# Minibinder variants against sunflower lipid-transfer protein AP10

The target is non-specific lipid-transfer protein AP10 from Helianthus annuus.

Target sequence: ITCNDVTGNLTPCLPYLRSGGKPTPACCAGAKKLLGATRTQADRRTACKCAKTAAPQLKVRPDMASSLPGKCGISTSIPINPNVNCNTIP

Starting binder: SHHSLSSPWLNIIISVLLAILRDLGIEEGIRVADELERLLRRVWESPHPSSREYMRIAMEAVRYIERNVKKELGDYYEIFRTIKRELRRAQ

Modelled complex:
């Protein structure tokens, strides 16, 4: 998996991640696709690092990022916050 | 952000711009996104990829969007403005 894959799947989420509201069906579909595409620990750690690099530059709100799985009906135990150490993600 | 743009960061910005173009669903915009993605891969695979080449690709995407599909951006409009501002700071 590459950072291009991560950003490609999550770009429909950017309006929600920046401004709040409700994630669109396209956003939730992209998030689910990324979850399914990150099957290894290495993939999940790579995706985490990509998101941490991109989020500040794209003005992503941390509270919206942490709320995204719940709003899309995605169950995950991975912490979504700006202080996560991506190398600790299972 | 006041940080300088690097080649990996510019690659991320280009991928977001191209994803927006594809998401708008306009046939010519999708063809532009495909062509710019081919150029991006060529730069990435070169022996000495330069930030200038990445910046040229990013600016070509920005110019296309601004001239041709700006009114179609909808919820992407503020994201596009943010990207333009960050790219100007890096020039």
């Amino acid at each position: 998996i590459t950072c291009n894959d991560v950003t490609g799947n999550l770009t429909p989420c950017l309006p929600y991640l920046r401004s709040g509201g409700k994630p669109t069906p396209a956003c939730c579909a992209g998030a689910k696709k990324l979850l399914g595409a990150t099957r290894t620990q290495a993939d999940r750690r790579t995706a985490c690092k990509c998101a941490k690099t991109a989020a500040p530059q794209l003005k992503v709100r941390p509270d919206m990022a942490s709320s995204l799985p719940g709003k899309c009906g995605i169950s995950t135990s991975i912490p979504i916050n700006p202080n996560v150490n991506c190398n600790t993600i299972p | 952000s006041h940080h300088s743009l690097s080649s990996p960061w510019l690659n991320i910005i280009i991928s977001v711009l191209l994803a927006i173009l594809r998401d708008l669903g306009i046939e010519e915009g999708i063809r532009v996104a495909d062509e710019l993605e081919r150029l991006l891969r060529r730069v990435w695979e070169s022996p000495h990829p330069s930030s200038r080449e990445y910046m040229r690709i990013a600016m070509e995407a920005v110019r296309y969007i601004e001239r041709n599909v700006k009114k179609e951006l909808g919820d992407y409009y503020e994201i596009f403005r943010t990207i333009k501002r960050e790219l100007r700071r890096a020039q």

All structures and outcomes here are computed, so each verdict reflects a predicted score and not a measured affinity.

## Helices 1 and 4 across the target's surface

Round 1 makes R85E in the binder's helix 4, and predicted affinity is about unchanged. Arg85 only grazes the target's Lys59. A glutamate might be expected to pair with that lysine, but Glu85 finds no stable partner. The starting sequence remains the working design.

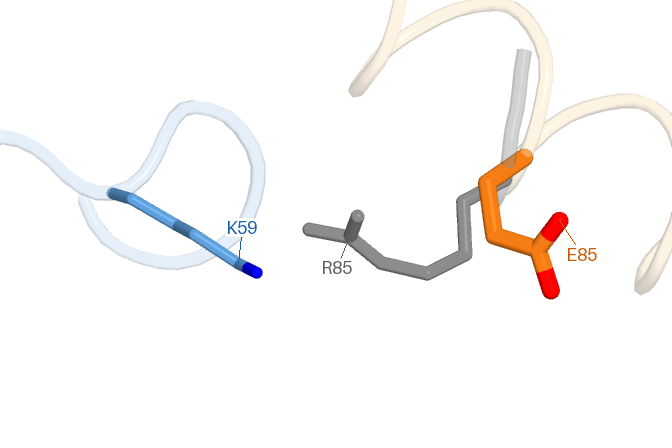
R85E beside target Lys59, with the old side chain in gray, the new one in orange and the target in blue. In every panel, a dashed line is a polar contact in that particular model; only those that persist from model to model count as bonds in the text.

Round 2 combines S15Y and A19L in helix 1 with E86Q in helix 4, and the variant is predicted to bind worse. Beforehand, Ser15 rests on target Asn4, Ala19 rests on target Thr11, and Glu86 forms a salt bridge with target Lys59. Afterwards, the binder cannot be placed with confidence. Added bulk or the lost charge could be responsible, and none of the three is kept.

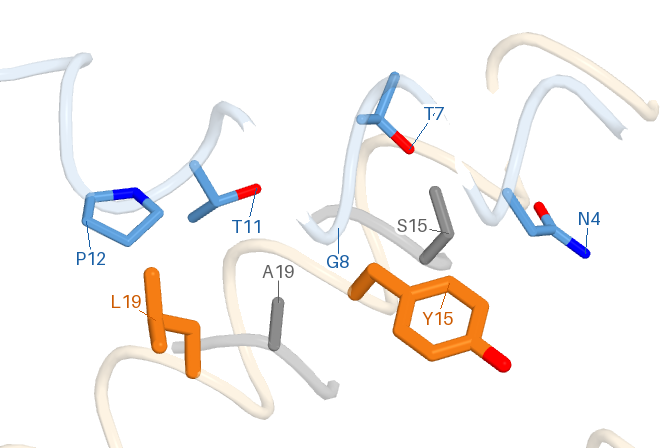
S15Y and A19L with target Asn4, Thr7, Gly8, Thr11 and Pro12.

In round 3, V16M, Y76T and R85W together are inferior by the score. In the working design, Val16 lies against target Thr7, and Tyr76 covers target Thr11 and Pro15. Threonine offers much less surface than an aromatic ring, while methionine needs more room than valine. With no reliable model of the new complex, either explanation is a guess. The set is dropped.

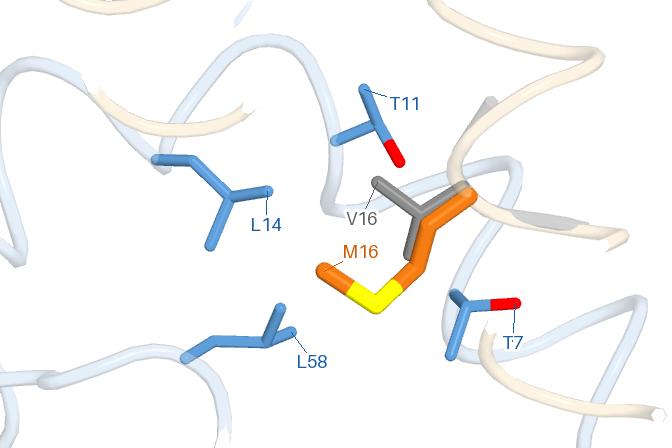
V16M laid onto the earlier design's pose, with target Thr7, Thr11, Leu14 and Leu58.

Round 4 tests Y76F alone, which is predicted to weaken binding. Phenylalanine retains the ring that meets target Thr11 and Pro15, yet the binding geometry becomes uncertain. This suggests that the hydroxyl matters, although the packing contacts do not show why. The binder keeps Tyr76.

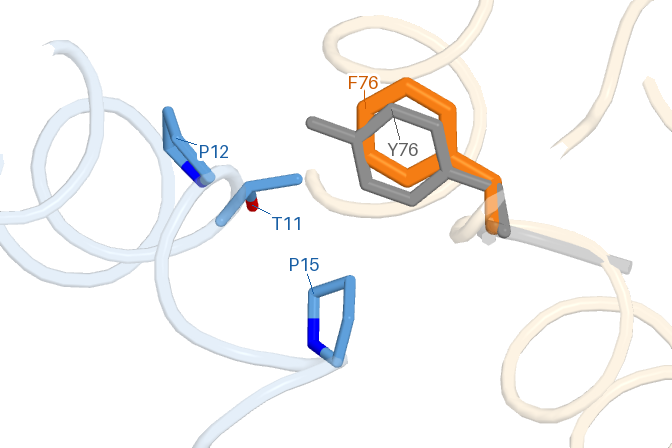
Y76F superimposed on the earlier design's pose, with target Thr11, Pro12 and Pro15.

Round 5 brings W9V, I12F and E86S, a combination predicted to be harmful. On helix 1, Trp9 normally leans on target Gln57, and Ile12 on target Thr53 and Ala54. The variant reshapes both side chains and removes the charge that pairs with target Lys59. No dependable pose emerges, so the cause stays unresolved and the working design stands.

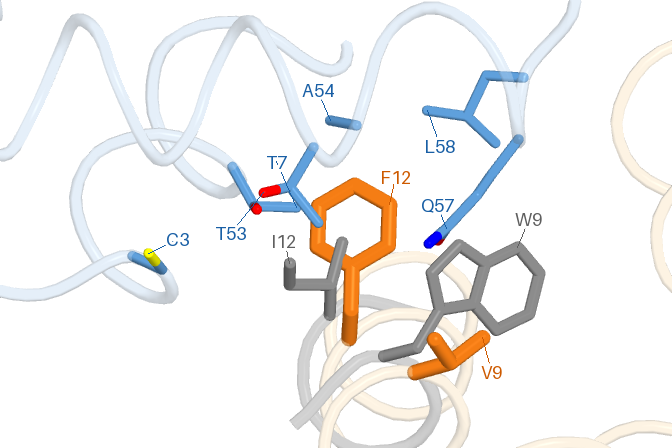
I12F and W9V among target residues including Thr53, Ala54, Gln57 and Leu58.

## The target's Arg18 and Lys59

Round 6 introduces T82D in helix 4, and predicted affinity increases greatly. Thr82 hydrogen-bonds to target Arg18 and touches target Lys59, whereas Asp82 forms salt bridges with both. A negative charge within reach of two positive ones is the likely source of the gain. Helix 1 also adjusts, as Val16 picks up target Leu14 and Ile12 loses target Thr53. T82D enters the working design.

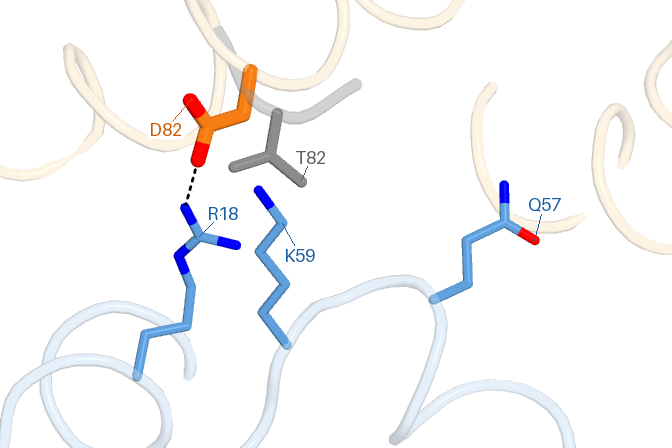
T82D with target Arg18, Gln57 and Lys59.

## Along helix 1

In round 7, N11L, A19L and I20T are predicted to bind far worse. In the working design, the binder's Asn11 hydrogen-bonds to target Asn4, Ala19 sits against target Gly8 and Thr11, and Ile20 skims that same threonine. Leucine's side chain cannot supply the hydrogen bond at position 11, and it may crowd the target helix at position 19. Both are inferences, since the variant has no trustworthy placement. All three substitutions are discarded.

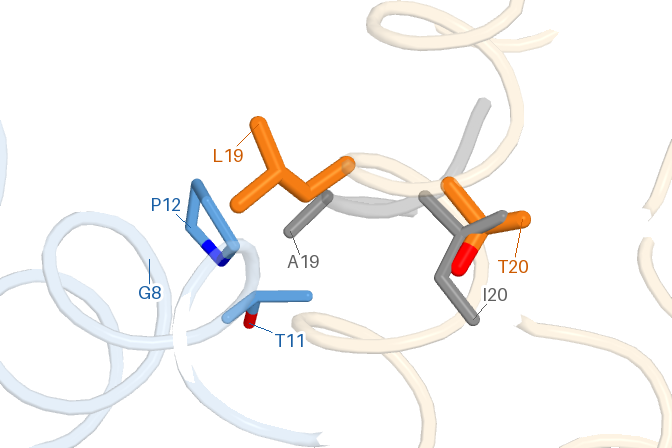
A19L and I20T opposite target Gly8, Thr11 and Pro12.

Round 8 makes W9T, which is predicted to strengthen binding. Trp9 simply rests against target Gln57, while Thr9 maintains that contact and adds a hydrogen bond. Elsewhere, the binder's Ile12 reaches target Leu58, and its Trp44 reaches target Asn4. The benefit may come from the new bond, a small change in seating, or both. Thr9 is carried forward.

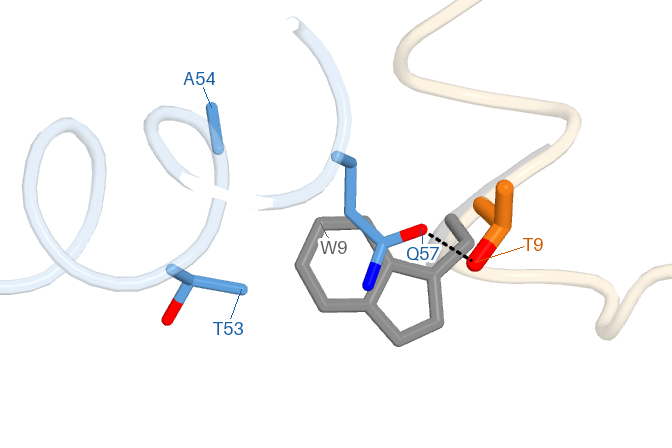
W9T near target Thr53, Ala54 and Gln57.

Round 9 trims three side chains with S15A, A19G and I79V, and predicted affinity decreases sharply. Ala15 still touches target Asn4 and Thr7 but lacks serine's hydrogen bond to Asn4, and the binder's Asn11 loses its bond to that residue too. Gly19 hardly reaches target Thr11. On helix 4, Val79 holds on to target Leu14 and Arg18 but gives up Pro15.

A new contact between binder Asp23 and target Pro12 evidently does not compensate. Several small losses probably add up, and glycine may also loosen the helix. The working design stays as it is.

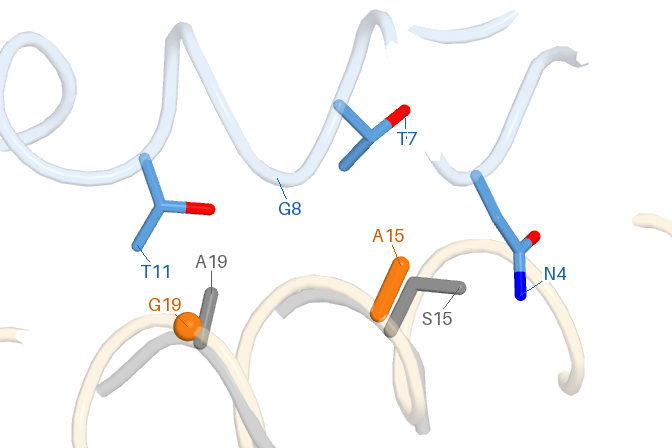
S15A and A19G with target Asn4, Thr7, Gly8 and Thr11.

## Around the target's Leu14, Gln57 and Leu58

Round 10 tries I13Y in helix 1, and the result is superior by the score. Ile13 has no lasting contact with the target, but the longer Tyr13 reaches target Leu58. An aromatic ring against a leucine buries nonpolar surface, which plausibly explains the improvement. Tyr13 joins Thr9 and Asp82 in the working design.

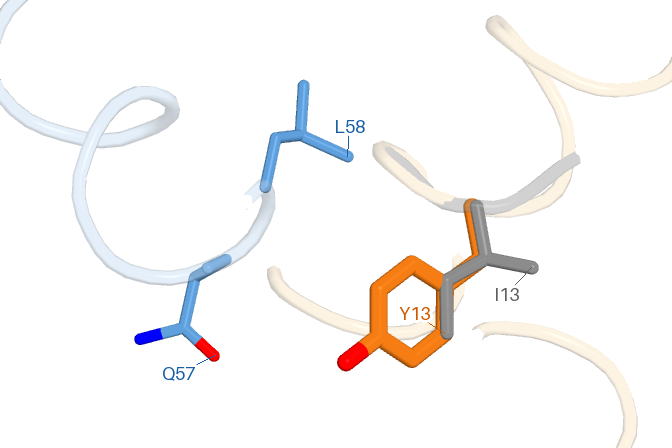
I13Y next to target Gln57 and Leu58.

With V16H in round 11, the design is predicted to bind much worse. Val16 nestles against target Leu14 and Leu58. His16 touches both, extends to target Thr7 and Thr11, and even hydrogen-bonds to the latter. Meanwhile, binder Ile83 gains a contact with target Leu58 as Ile12 loses one, and binder Trp44 leaves target Asn4.

A longer list of contacts need not mean a better fit. The larger, more polar ring probably suits the two leucines poorly and disturbs the surrounding packing. Val16 is retained.

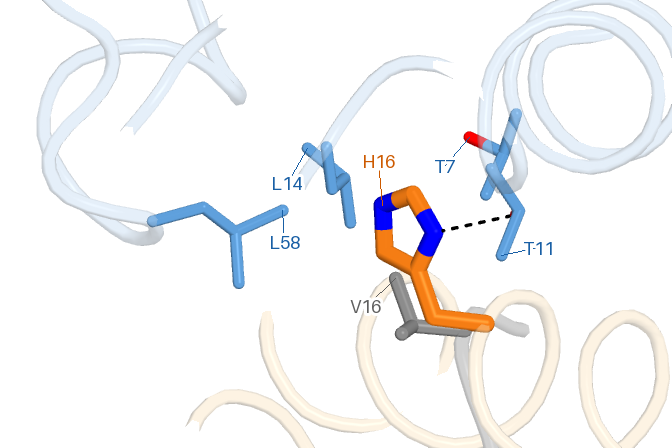
V16H with target Thr7, Thr11, Leu14 and Leu58.

Round 12 puts V16K at the same site and is predicted to be very harmful. The modelling no longer settles on a convincing complex. Burying a charge where valine meets target Leu14 and Leu58 would be costly, so this result and the histidine one both point toward a compact hydrophobic residue. Valine again stays.

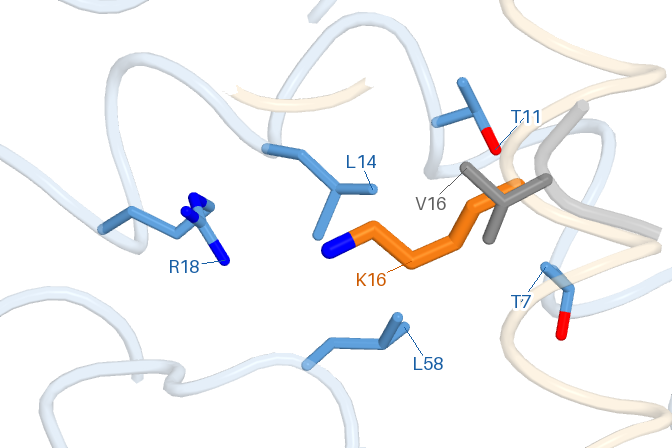
V16K laid onto the earlier design's pose, with target Thr7, Thr11, Leu14, Arg18 and Leu58.

Round 13 restores the original tryptophan with T9W, which is predicted to be harmless but brings no gain. In the current working design, Thr9 only brushes target Gln57. Trp9 lies against that glutamine and makes a backbone hydrogen bond with it, and the binder's Ile12 and Tyr13 also come into contact with it.

Threonine's advantage in round 8 therefore seems to depend on context. Tyr13, about one helical turn away, is the only substitution adopted since then, and it may alter how this end of the helix sits. The working design keeps Thr9.

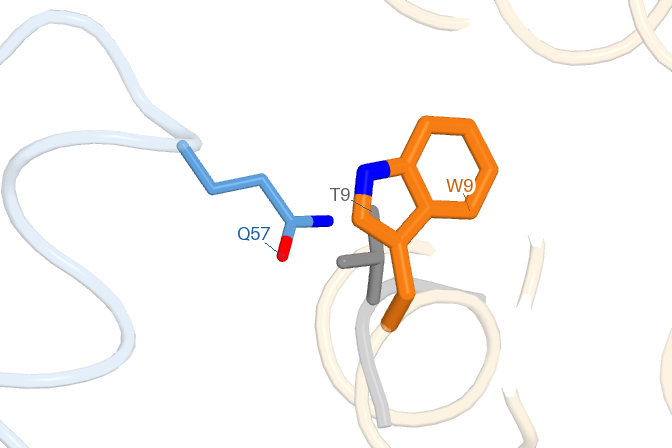
T9W beside target Gln57.

## The target's helical face from Asn4 to Arg18

Round 14 combines S15T in helix 1 with L40R and W44E in helix 2, and the set is predicted to be helpful. At this stage Ser15 touches target Asn4 and Thr7 without a hydrogen bond. Thr15 preserves both contacts and bonds to Asn4. Binder position 40 stays at the fringe of Asn4, and Glu44 makes less contact with it than Trp44 does.

Thr15 offers the most visible explanation, but it is not tested alone, so the helix 2 substitutions may contribute. All three are carried forward.

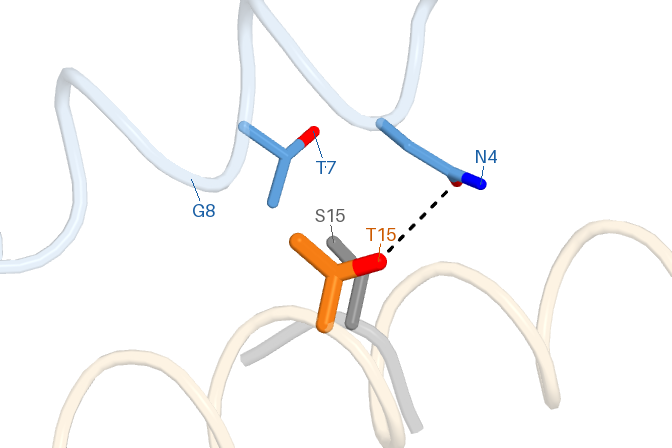
S15T with target Asn4, Thr7 and Gly8.

In round 15, Y13N, T15M and A19E are far inferior by the score. Asn13 nearly loses touch with target Leu58. Met15 stays against target Asn4 but forfeits both the hydrogen bond and the contact with Thr7. Glu19 spreads over target Gly8 and Thr11, neither of which offers a positive charge. Any of these could contribute to the loss, and none is adopted.

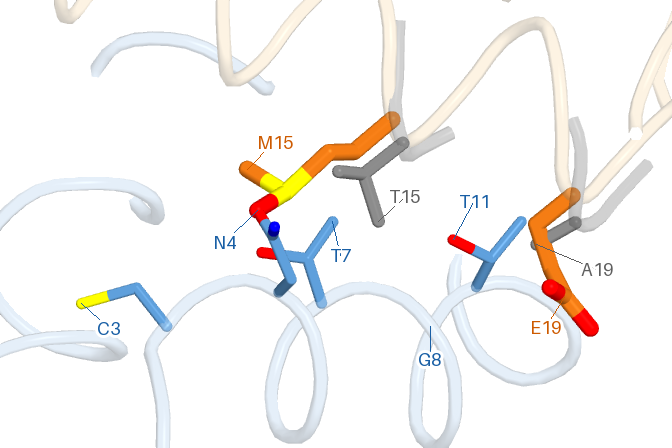
T15M and A19E with target Cys3, Asn4, Thr7, Gly8 and Thr11.

Round 16 makes A19N, and the variant is predicted to bind about equally well. Asn19 keeps alanine's contact with target Thr11 and adds Gly8. The site can thus take a somewhat larger, neutral side chain, a reason for caution in blaming position 19 for the earlier combined results. Ala19 remains in the working design.

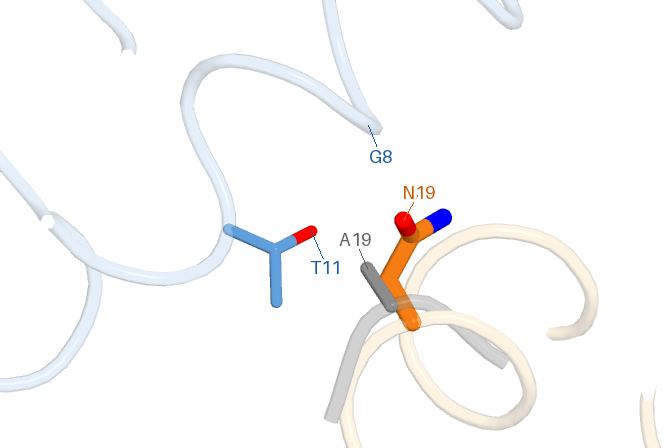
A19N facing target Gly8 and Thr11.

E78Q, in round 17, leaves predicted affinity essentially where it is. This helix 4 position has only a glancing contact with target Arg18, whether it holds glutamate or glutamine. Unlike the binder's Asp82, Glu78 forms no salt bridge with the arginine, which may be why its charge is dispensable. The substitution is not kept.

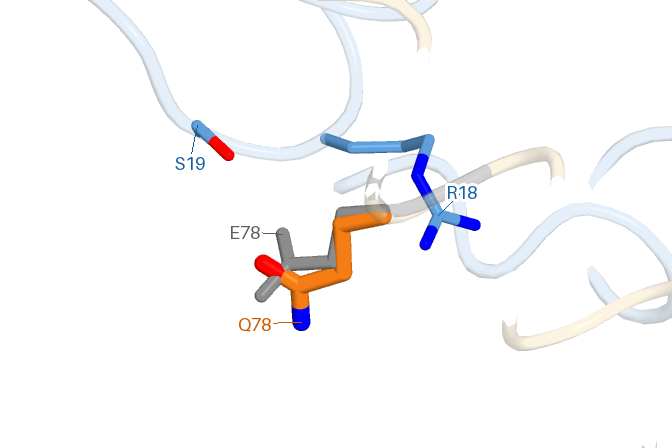
E78Q near target Arg18 and Ser19.

Round 18 tests T15H, which is predicted to weaken binding. Like threonine, His15 hydrogen-bonds to target Asn4 and lies against Asn4 and Thr7, so the contacts do not explain the difference. The bulkier ring may simply fit less comfortably between the helices. Thr15 stays.

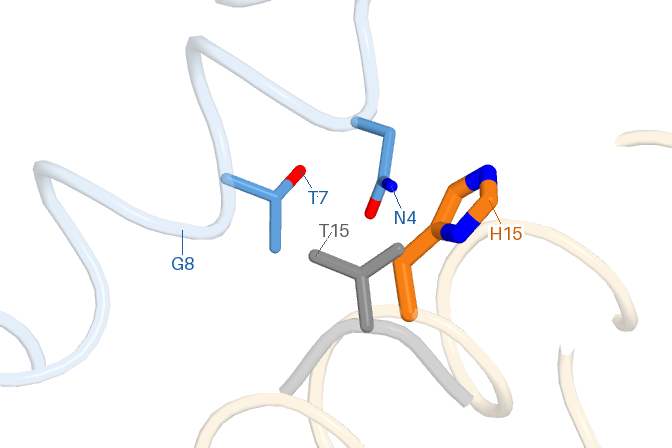
T15H with target Asn4, Thr7 and Gly8.

## The interface as a whole

The best design is the one from round 14. It carries W9T, I13Y, S15T, L40R, W44E and T82D, has a confidently modelled interface, and is predicted to bind far better than the starting binder.

Final sequence: SHHSLSSPTLNIYITVLLAILRDLGIEEGIRVADELERLRRRVEESPHPSSREYMRIAMEAVRYIERNVKKELGDYYEIFRDIKRELRRAQ

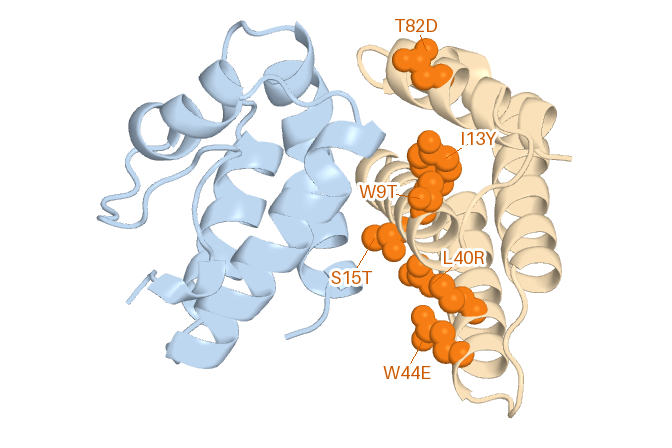
The whole final complex, with the target in pale blue, the binder in pale orange and the side chains that differ from the start as orange spheres.

The predictions favor a binder that engages AP10 through helices 1 and 4. On helix 4, the clearest preference is for aspartate at position 82, where it can pair with both Arg18 and Lys59 of the target. Nearby charges at binder positions 78 and 85 make little difference in the variants tried. Tyr76 covers target Thr11, Pro12 and Pro15, and is preferred even to phenylalanine. Ile79 spans target Leu14, Pro15 and Arg18, and the loop residue Asp75 also meets Pro15, though neither is tested alone.

On helix 1, the predictions favor nonpolar packing around the target's leucines: a compact Val16 against Leu14 and Leu58, and a Tyr13 long enough to reach Leu58. Ile12 adds contacts with target Ala54 and Leu58. Position 15 appears best served by a small hydrogen-bonding residue such as threonine, facing target Asn4 and Thr7. Position 19 accepts alanine or asparagine, and position 9 accepts threonine or tryptophan once Tyr13 is present.

The predictions argue most strongly against a large polar or charged residue at position 16, and also against histidine at 15 or removal of the hydroxyl at 76. Combinations that put leucine, glutamate or glycine at position 19 fare poorly too, although the blame there cannot be assigned to one substitution.